Changing a nanobody against a DUF4177 domain-containing protein

The target, a DUF4177 domain-containing protein from a Flavobacteriales bacterium: MGLGLGAITLLALRPSPQAATYQWKQFSTIESVVPAGLGRSRVITSGPDGQAIEKEMKNFYSIAGINFTNVALNDRTIVETITAYTADGWELFTVTTGVNSPAEDKGGTGIFITRYLFRKAV

The starting nanobody, numbered sequentially along its chain: QVQLQESGGGLVQSGGSLRLSCAASRNDFTFLEMGWYRQAPGNQRELVASIWGDGSTSYVDSVKGRFTISRDIAENTVYLQMNSLNPEDTAVYYCKGLLWEGDRLRSYWGKGTQVTVSS

The two are predicted to dock like this:
């Protein structure tokens, strides 16, 4: 029956929603786990010609141990950055984290790198 | 303190073009993002176009293909080339710059420039 085939053909020929081609961008955070406030925590966004635009973030440890105020301040920084990206239509696509921890005889320090990957349909 | 100043607004016929400029009072830093917003009477301010430090751009759908945002990094200046203008583009256009200041992410706004498109 040509009607059944024609219906399938019409559905196959119906224009799809425009297939998304995406632009991508990200920011990264580096958060150091180094006692006594010696870490070098940063939020990093991309600038011109691949230059990093860095801003200091708080280290999790202070002389007195874990500083929960610093954790909260970093959370605020992250939320503010995500909010700025999404206000322009950038969608948070995924968040990934990695850890580098030195050998055990290095004093139990390390870094966390977290990547916040955004996309926008073009 | 950072100040932003727009220029280039005015009256133009439908189908015409304008080029807006926005200069920062200082150039010893790089904005994370600069952009153009507009506000017609009775409406909320809306994003028109933005450009990020990495050169990526965003446009509201109604201006895609007609408007182009660009920047001069050395002069900390952002531009909006506005082509094929129509009366619906009539608004006050505001420049915005997004910058880290201390431990806060802060937006700076210009005073605005009027764009009027006559039919």

Every structure and every effect on binding described here comes from computation, not experiment.

Candidate 1. Problem: The binder's glutamate 101, in CDR3, has no steady target contact. For predicted binding, is changing it to aspartate an improvement or a regression? Solution: A large improvement, making this the incumbent, or best design so far. Asp101 has no steady contact either. Elsewhere, binder Thr30 gains packing on target Ile53, while binder Leu32 loses its packing on target Thr45 and binder Asp103 its salt bridge to target Arg76. The contacts do not explain the gain.

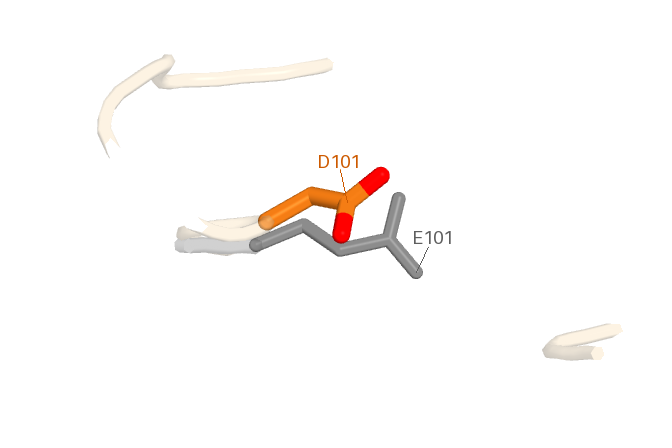
Glutamate 101 to aspartate, with no target residue near enough to draw; close-ups show old side chains in gray, new ones in orange and target residues in blue. Dashes in these pictures mark polar contacts in a single prediction; the description keeps to bonds found in a majority of the models.

Candidate 2. Problem: In CDR2, binder Asp54 forms a salt bridge with target Lys25 and packs against Ser46. Is aspartate 54 to glutamate predicted to be favourable or unfavourable? Solution: Strongly unfavourable, so Asp54 stays. The variant cannot be placed reliably on the target. Since the charge is unchanged, the extra methylene probably pushes the carboxylate out of position.

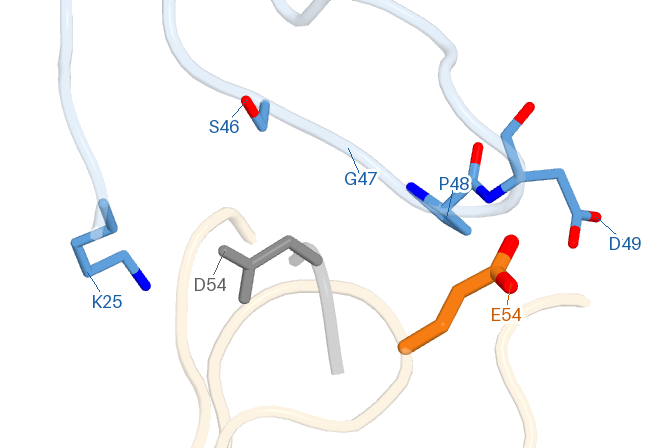
Aspartate 54 to glutamate, laid onto the incumbent's pose, with target Lys25, Ser46 and Asp49.

Candidate 3. Problem: Binder Phe31, in CDR1, only grazes target Ile53. Does phenylalanine 31 to isoleucine give a stronger predicted binder, a weaker one, or no change? Solution: A much weaker one, and the incumbent stands. No dependable pose emerges. So faint a contact cannot explain this; the ring may instead support the loop's shape.

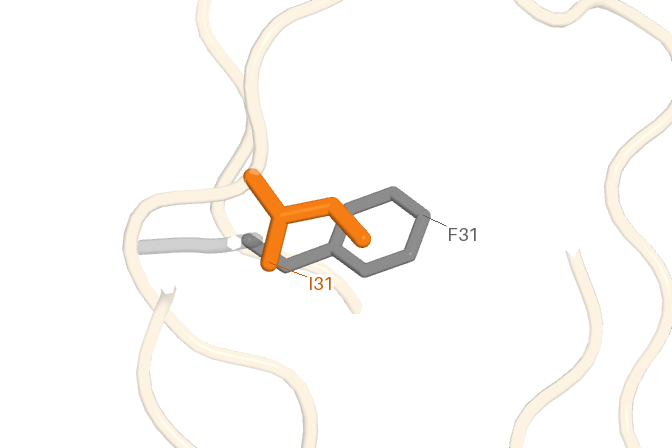
Phenylalanine 31 to isoleucine, with no target residue near enough to draw.

Candidate 4. Problem: In the incumbent's CDR3, Asp103 forms a salt bridge with target Lys55. What happens to predicted binding on changing aspartate 103 to threonine? Solution: It falls sharply, and Asp103 is kept. The variant's position on the target is uncertain. Neutral threonine cannot form a salt bridge, and this patch of basic residues probably needs an acidic partner.

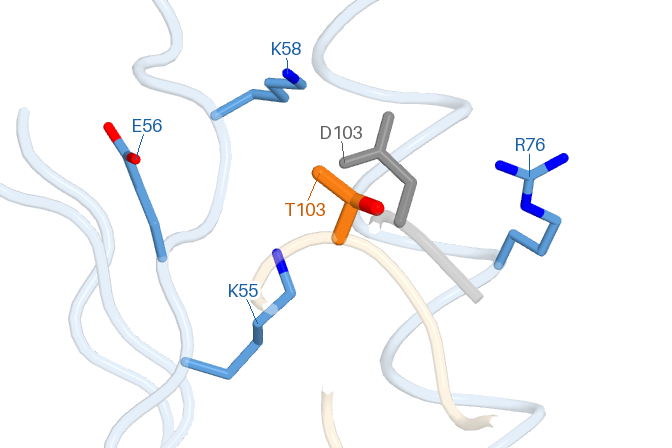
Aspartate 103 to threonine, laid onto the incumbent's pose, with target Lys55, Lys58 and Arg76.

Candidate 5. Problem: Binder Trp52, in CDR2, packs against target Lys25, Ala84, Tyr85 and Asp88, and hydrogen bonds to Asp88. Is tryptophan 52 to threonine a predicted improvement or regression? Solution: A large regression, so Trp52 remains. No convincing complex is found. Threonine is probably too small to replace an indole, which offers both a broad packing surface and a hydrogen bond donor.

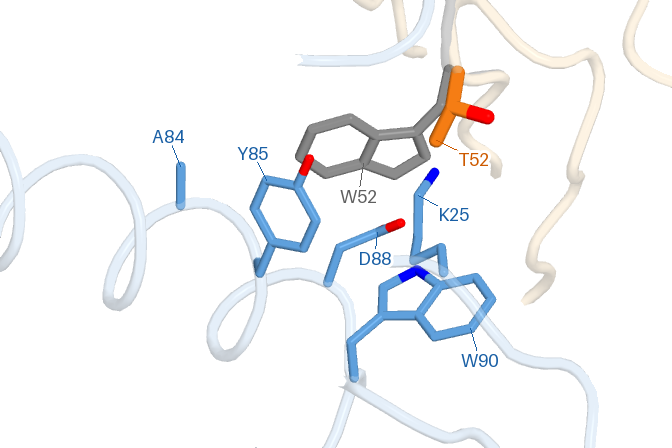
Tryptophan 52 to threonine, laid onto the incumbent's pose, with target Lys25, Ala84, Tyr85 and Asp88.

Candidate 6. Problem: Binder Asp54 pairs with target Lys25 and rests on Ser46. State whether aspartate 54 to glycine is favourable or unfavourable for predicted binding. Solution: Strongly unfavourable, and the incumbent holds. The model settles on no clear pose. Glycine removes the side chain and its charge; together with the glutamate result, this suggests that both charge and reach matter.

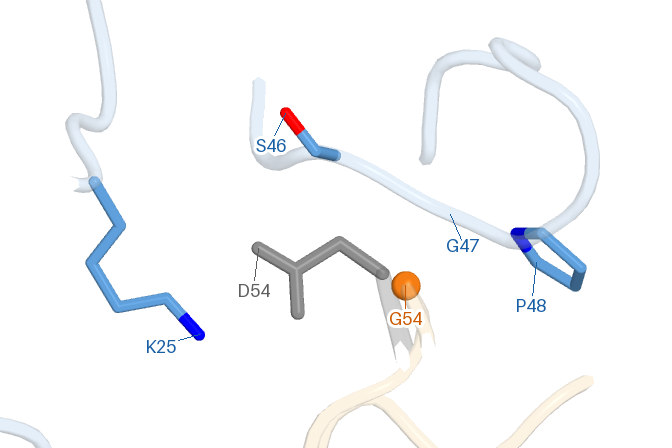
Aspartate 54 to glycine, laid onto the incumbent's pose, with target Lys25 and Ser46.

Candidate 7. Problem: Binder Ser58, in CDR2, hydrogen bonds to target Asp88 and Lys120. Where does serine 58 to arginine belong: stronger predicted binder, weaker, or no change? Solution: Weaker, so Ser58 stays. Arginine hydrogen bonds to the backbone of target Ala87 and Asp88 and packs on Asp88, but the bond to Lys120 is gone. A long cation likely suits the space beside that lysine less well than a small hydroxyl.

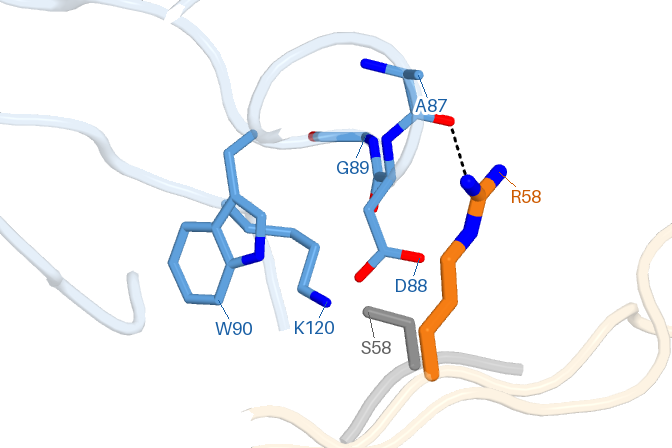
Serine 58 to arginine, with target Ala87, Asp88 and Lys120.

Candidate 8. Problem: Binder Thr30, in CDR1, packs against target Pro48 and Ile53. Suppose we change threonine 30 to serine: how does predicted binding respond? Solution: It decreases, and Thr30 is retained. Serine still meets Ile53 but no longer packs on Pro48. Threonine's methyl group probably supplies useful nonpolar contact between them.

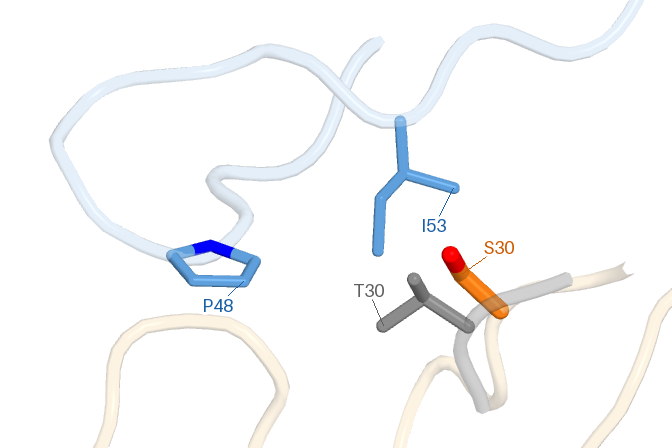
Threonine 30 to serine, with target Pro48 and Ile53.

Candidate 9. Problem: Binder Phe31 makes only glancing contact with target Ile53. For predicted binding, is phenylalanine 31 to tyrosine an improvement or a regression? Solution: A large regression, leaving the incumbent in place. The variant lacks a trustworthy pose, and target contacts again offer no explanation. With isoleucine also disfavoured, the loop may depend on phenylalanine's exact shape, with no room for an added hydroxyl.

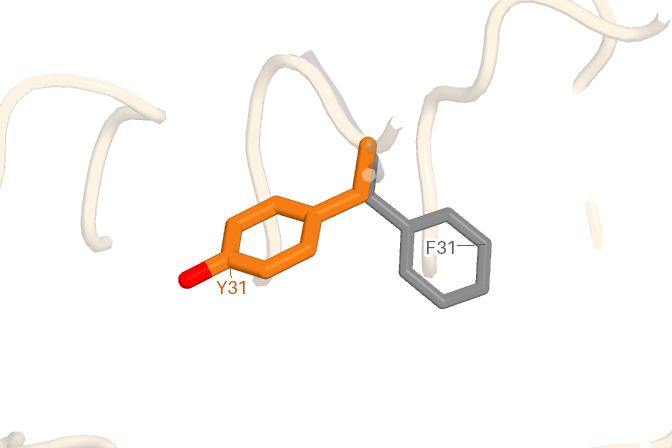
Phenylalanine 31 to tyrosine, laid onto the incumbent's pose, with no target residue near enough to draw.

Candidate 10. Problem: Binder Ser58 makes hydrogen bonds to target Asp88 and Lys120. Is serine 58 to lysine expected to be favourable or unfavourable for binding? Solution: Strongly unfavourable, so serine remains. Unlike the arginine variant, this one cannot be positioned with confidence. Both results suggest that added length and positive charge near Lys120 outweigh any attraction to Asp88.

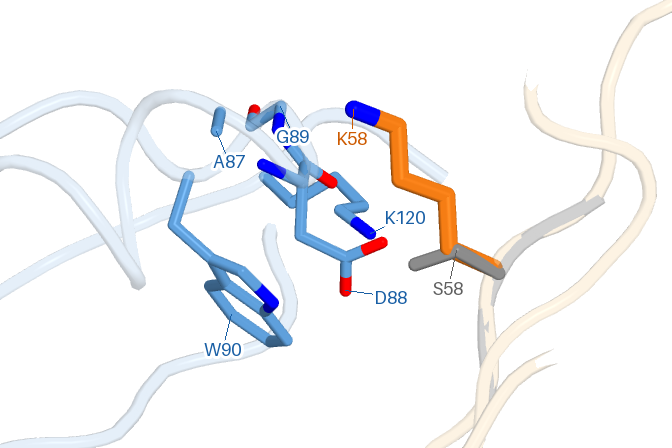
Serine 58 to lysine, laid onto the incumbent's pose, with target Asp88 and Lys120.

Candidate 11. Problem: Binder Leu32, in CDR1, brushes target Thr45 and Ile53. Sort leucine 32 to glycine by predicted binding: stronger, weaker, or no change? Solution: Much weaker, and Leu32 stays. No reliable binding arrangement appears. The light contacts hardly account for this; glycine may leave a cavity or make the loop too flexible.

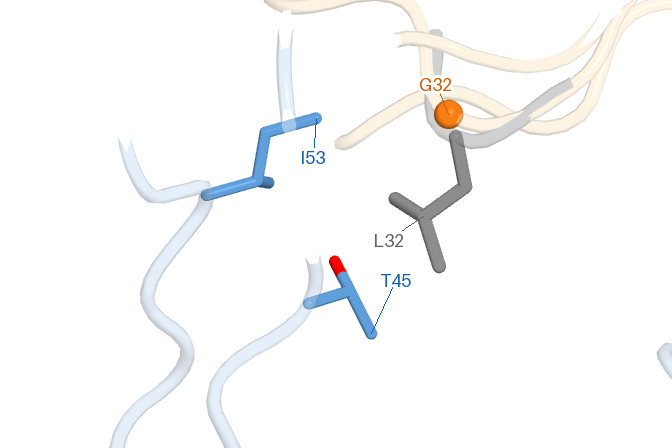
Leucine 32 to glycine, laid onto the incumbent's pose, with target Thr45 and Ile53.

Candidate 12. Problem: Binder Arg104, in CDR3, packs on target Arg76 and Glu80, forming a salt bridge with Glu80 while lying near Arg76's like charge. What does arginine 104 to glutamine do to predicted binding? Solution: Binding decreases, so Arg104 is kept. Glutamine makes only faint contact with either residue. The salt bridge and packing appear to be worth more than relief from the repulsion.

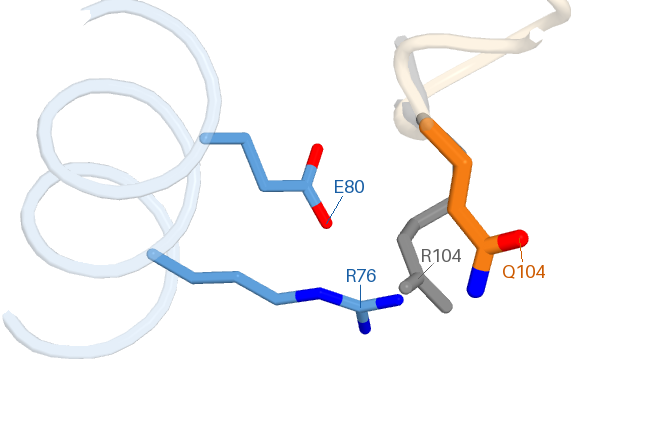
Arginine 104 to glutamine, with target Arg76 and Glu80.

Candidate 13. Problem: Binder Gly53, in CDR2, lightly touches target Ser46, Gly47 and Pro48. Is glycine 53 to glutamine a predicted improvement or regression? Solution: A regression, and the incumbent stands. Glutamine packs on target Ile53, binder Leu32 regains target Thr45, and binder Asp103 regains its salt bridge to target Arg76. However, binder Thr30 loses its packing on both Pro48 and Ile53, suggesting that the new side chain displaces a more useful contact.

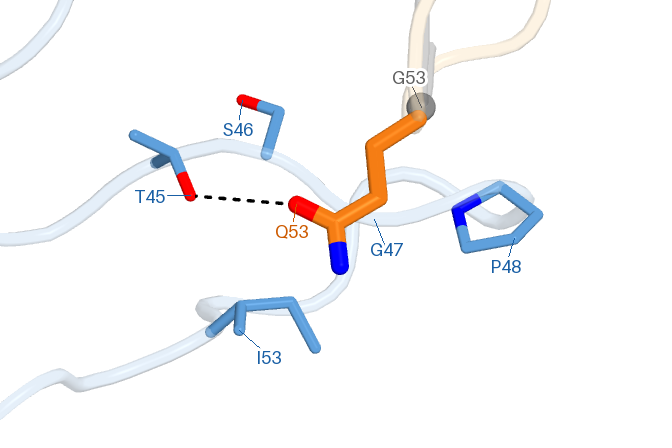
Glycine 53 to glutamine, with target Ser46, Gly47, Pro48 and Ile53.

Candidate 14. Problem: Binder Ser50, in CDR2, hydrogen bonds to target Asp88. State whether serine 50 to arginine is favourable or unfavourable for predicted binding. Solution: Strongly unfavourable, so Ser50 remains. The complex has no well-defined pose. Arginine could in principle pair with Asp88, but is probably too bulky for a spot this close to the target helix.

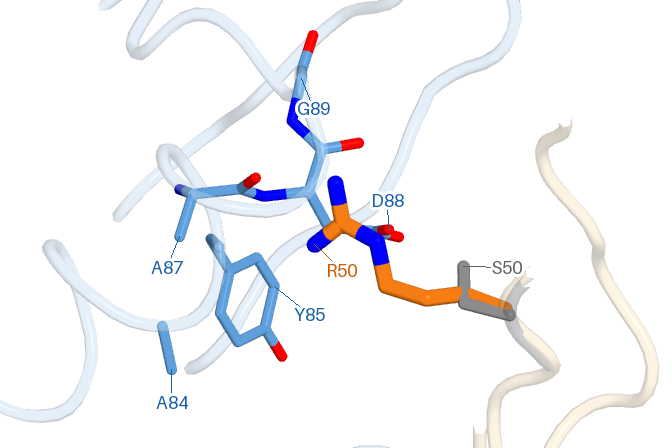
Serine 50 to arginine, laid onto the incumbent's pose, with target Ala84, Tyr85 and Asp88.

Candidate 15. Problem: Binder Asp103 pairs with target Lys55. Does aspartate 103 to lysine make a stronger predicted binder, a weaker one, or neither? Solution: A much weaker one, and Asp103 stays. No credible pose is found. Lysine would likely be repelled by target Lys55, Lys58 and Arg76, though the threonine result suggests that losing the acid is already costly.

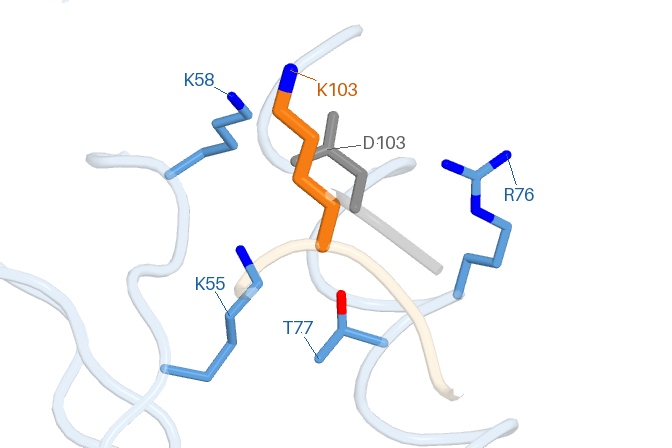
Aspartate 103 to lysine, laid onto the incumbent's pose, with target Lys55, Lys58 and Arg76.

Candidate 16. Problem: Binder Glu33, in CDR1, lies near target Asp88, which is also negative. If we change glutamate 33 to isoleucine, what happens to predicted binding? Solution: It increases, and this becomes the incumbent. Ile33 packs on target Ala84. Binder Trp100 gains packing on target Ile44, Thr45 and Ile53 but leaves Thr77, and binder Gly102 loses a backbone hydrogen bond to target Lys55. Trading repulsion for nonpolar contact probably helps, as may the shift in CDR3.

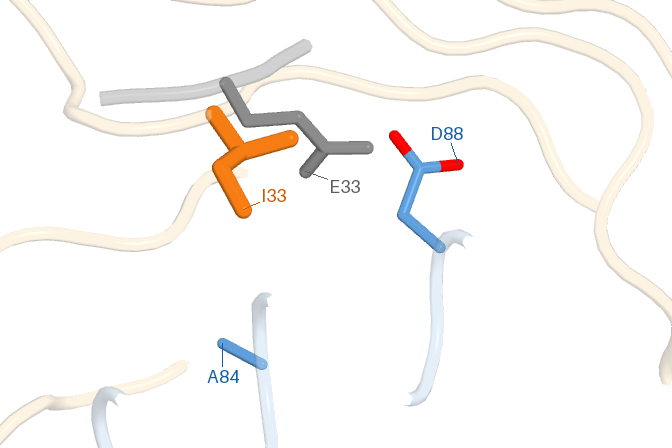
Glutamate 33 to isoleucine, with target Ala84 and Asp88.

Candidate 17. Problem: In the new incumbent, Asp54 still forms a salt bridge with target Lys25 and packs on Ser46. Is aspartate 54 to leucine a predicted improvement or regression? Solution: A large regression, so Asp54 is retained. The variant cannot be placed with any certainty. Leucine has a similar shape but no charge. Taken with glutamate and glycine, it suggests that Lys25 needs a carboxylate held at aspartate's length.

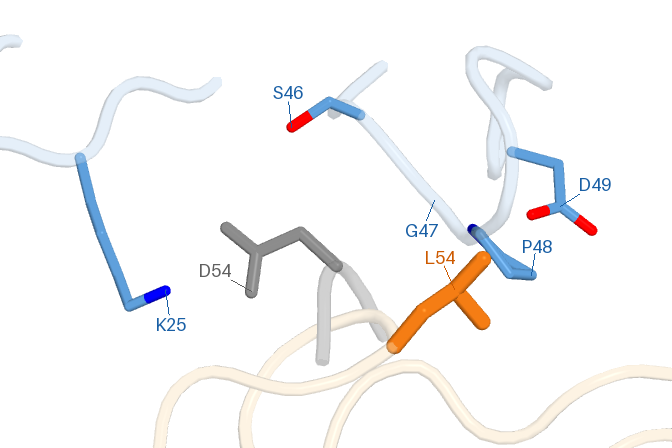
Aspartate 54 to leucine, laid onto the incumbent's pose, with target Lys25 and Ser46.

The best design overall is candidate 16, which carries glutamate 101 to aspartate and glutamate 33 to isoleucine. It is predicted to bind far better than the start, with a confidently modelled interface.

Its sequence: QVQLQESGGGLVQSGGSLRLSCAASRNDFTFLIMGWYRQAPGNQRELVASIWGDGSTSYVDSVKGRFTISRDIAENTVYLQMNSLNPEDTAVYYCKGLLWDGDRLRSYWGKGTQVTVSS

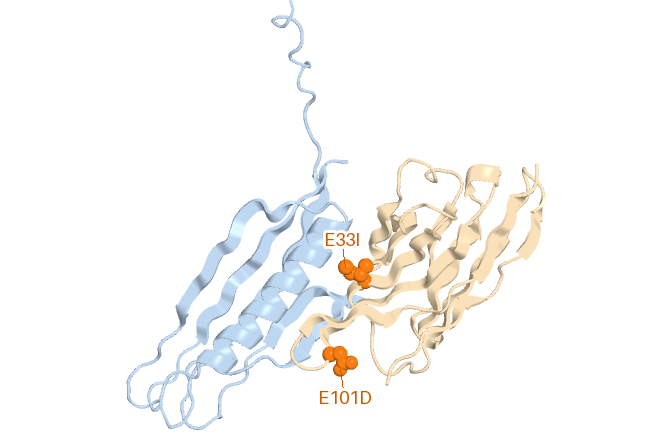
The whole final complex, with the target in pale blue, the binder in pale orange and the side chains that differ from the start as orange spheres.

Against this target, the predictions favor a closely fitted CDR2: the large aromatic Trp52 against target Lys25, Tyr85, Asp88 and Trp90, the short acid Asp54 paired with target Lys25, and the small hydroxyl of Ser50 bonded to target Asp88. Glycine is preferred at binder position 53 and serine at 58, although Ser58 shows no steady contact in the final model. In CDR1, they favor Thr30 against target Pro48 and Ile53, and a nonpolar residue at 33 against target Ala84.

In CDR3, they favor an acid at 103 facing the target's basic patch, where its final partner is Lys58, and arginine at 104 paired with target Glu80. Binder Trp100 packs broadly between the target's strands and helix, and binder Leu105 meets target Glu80, though neither is varied here. Aspartate is preferred to glutamate at 101, for reasons the contacts leave open.

The predictions disfavor an acid at binder position 33 beside target Asp88, long cations at 50 and 58, and removal of the charges at 54, 103 and 104. They also caution against replacing binder Phe31 or Leu32, which seem to matter despite making so little contact with the target.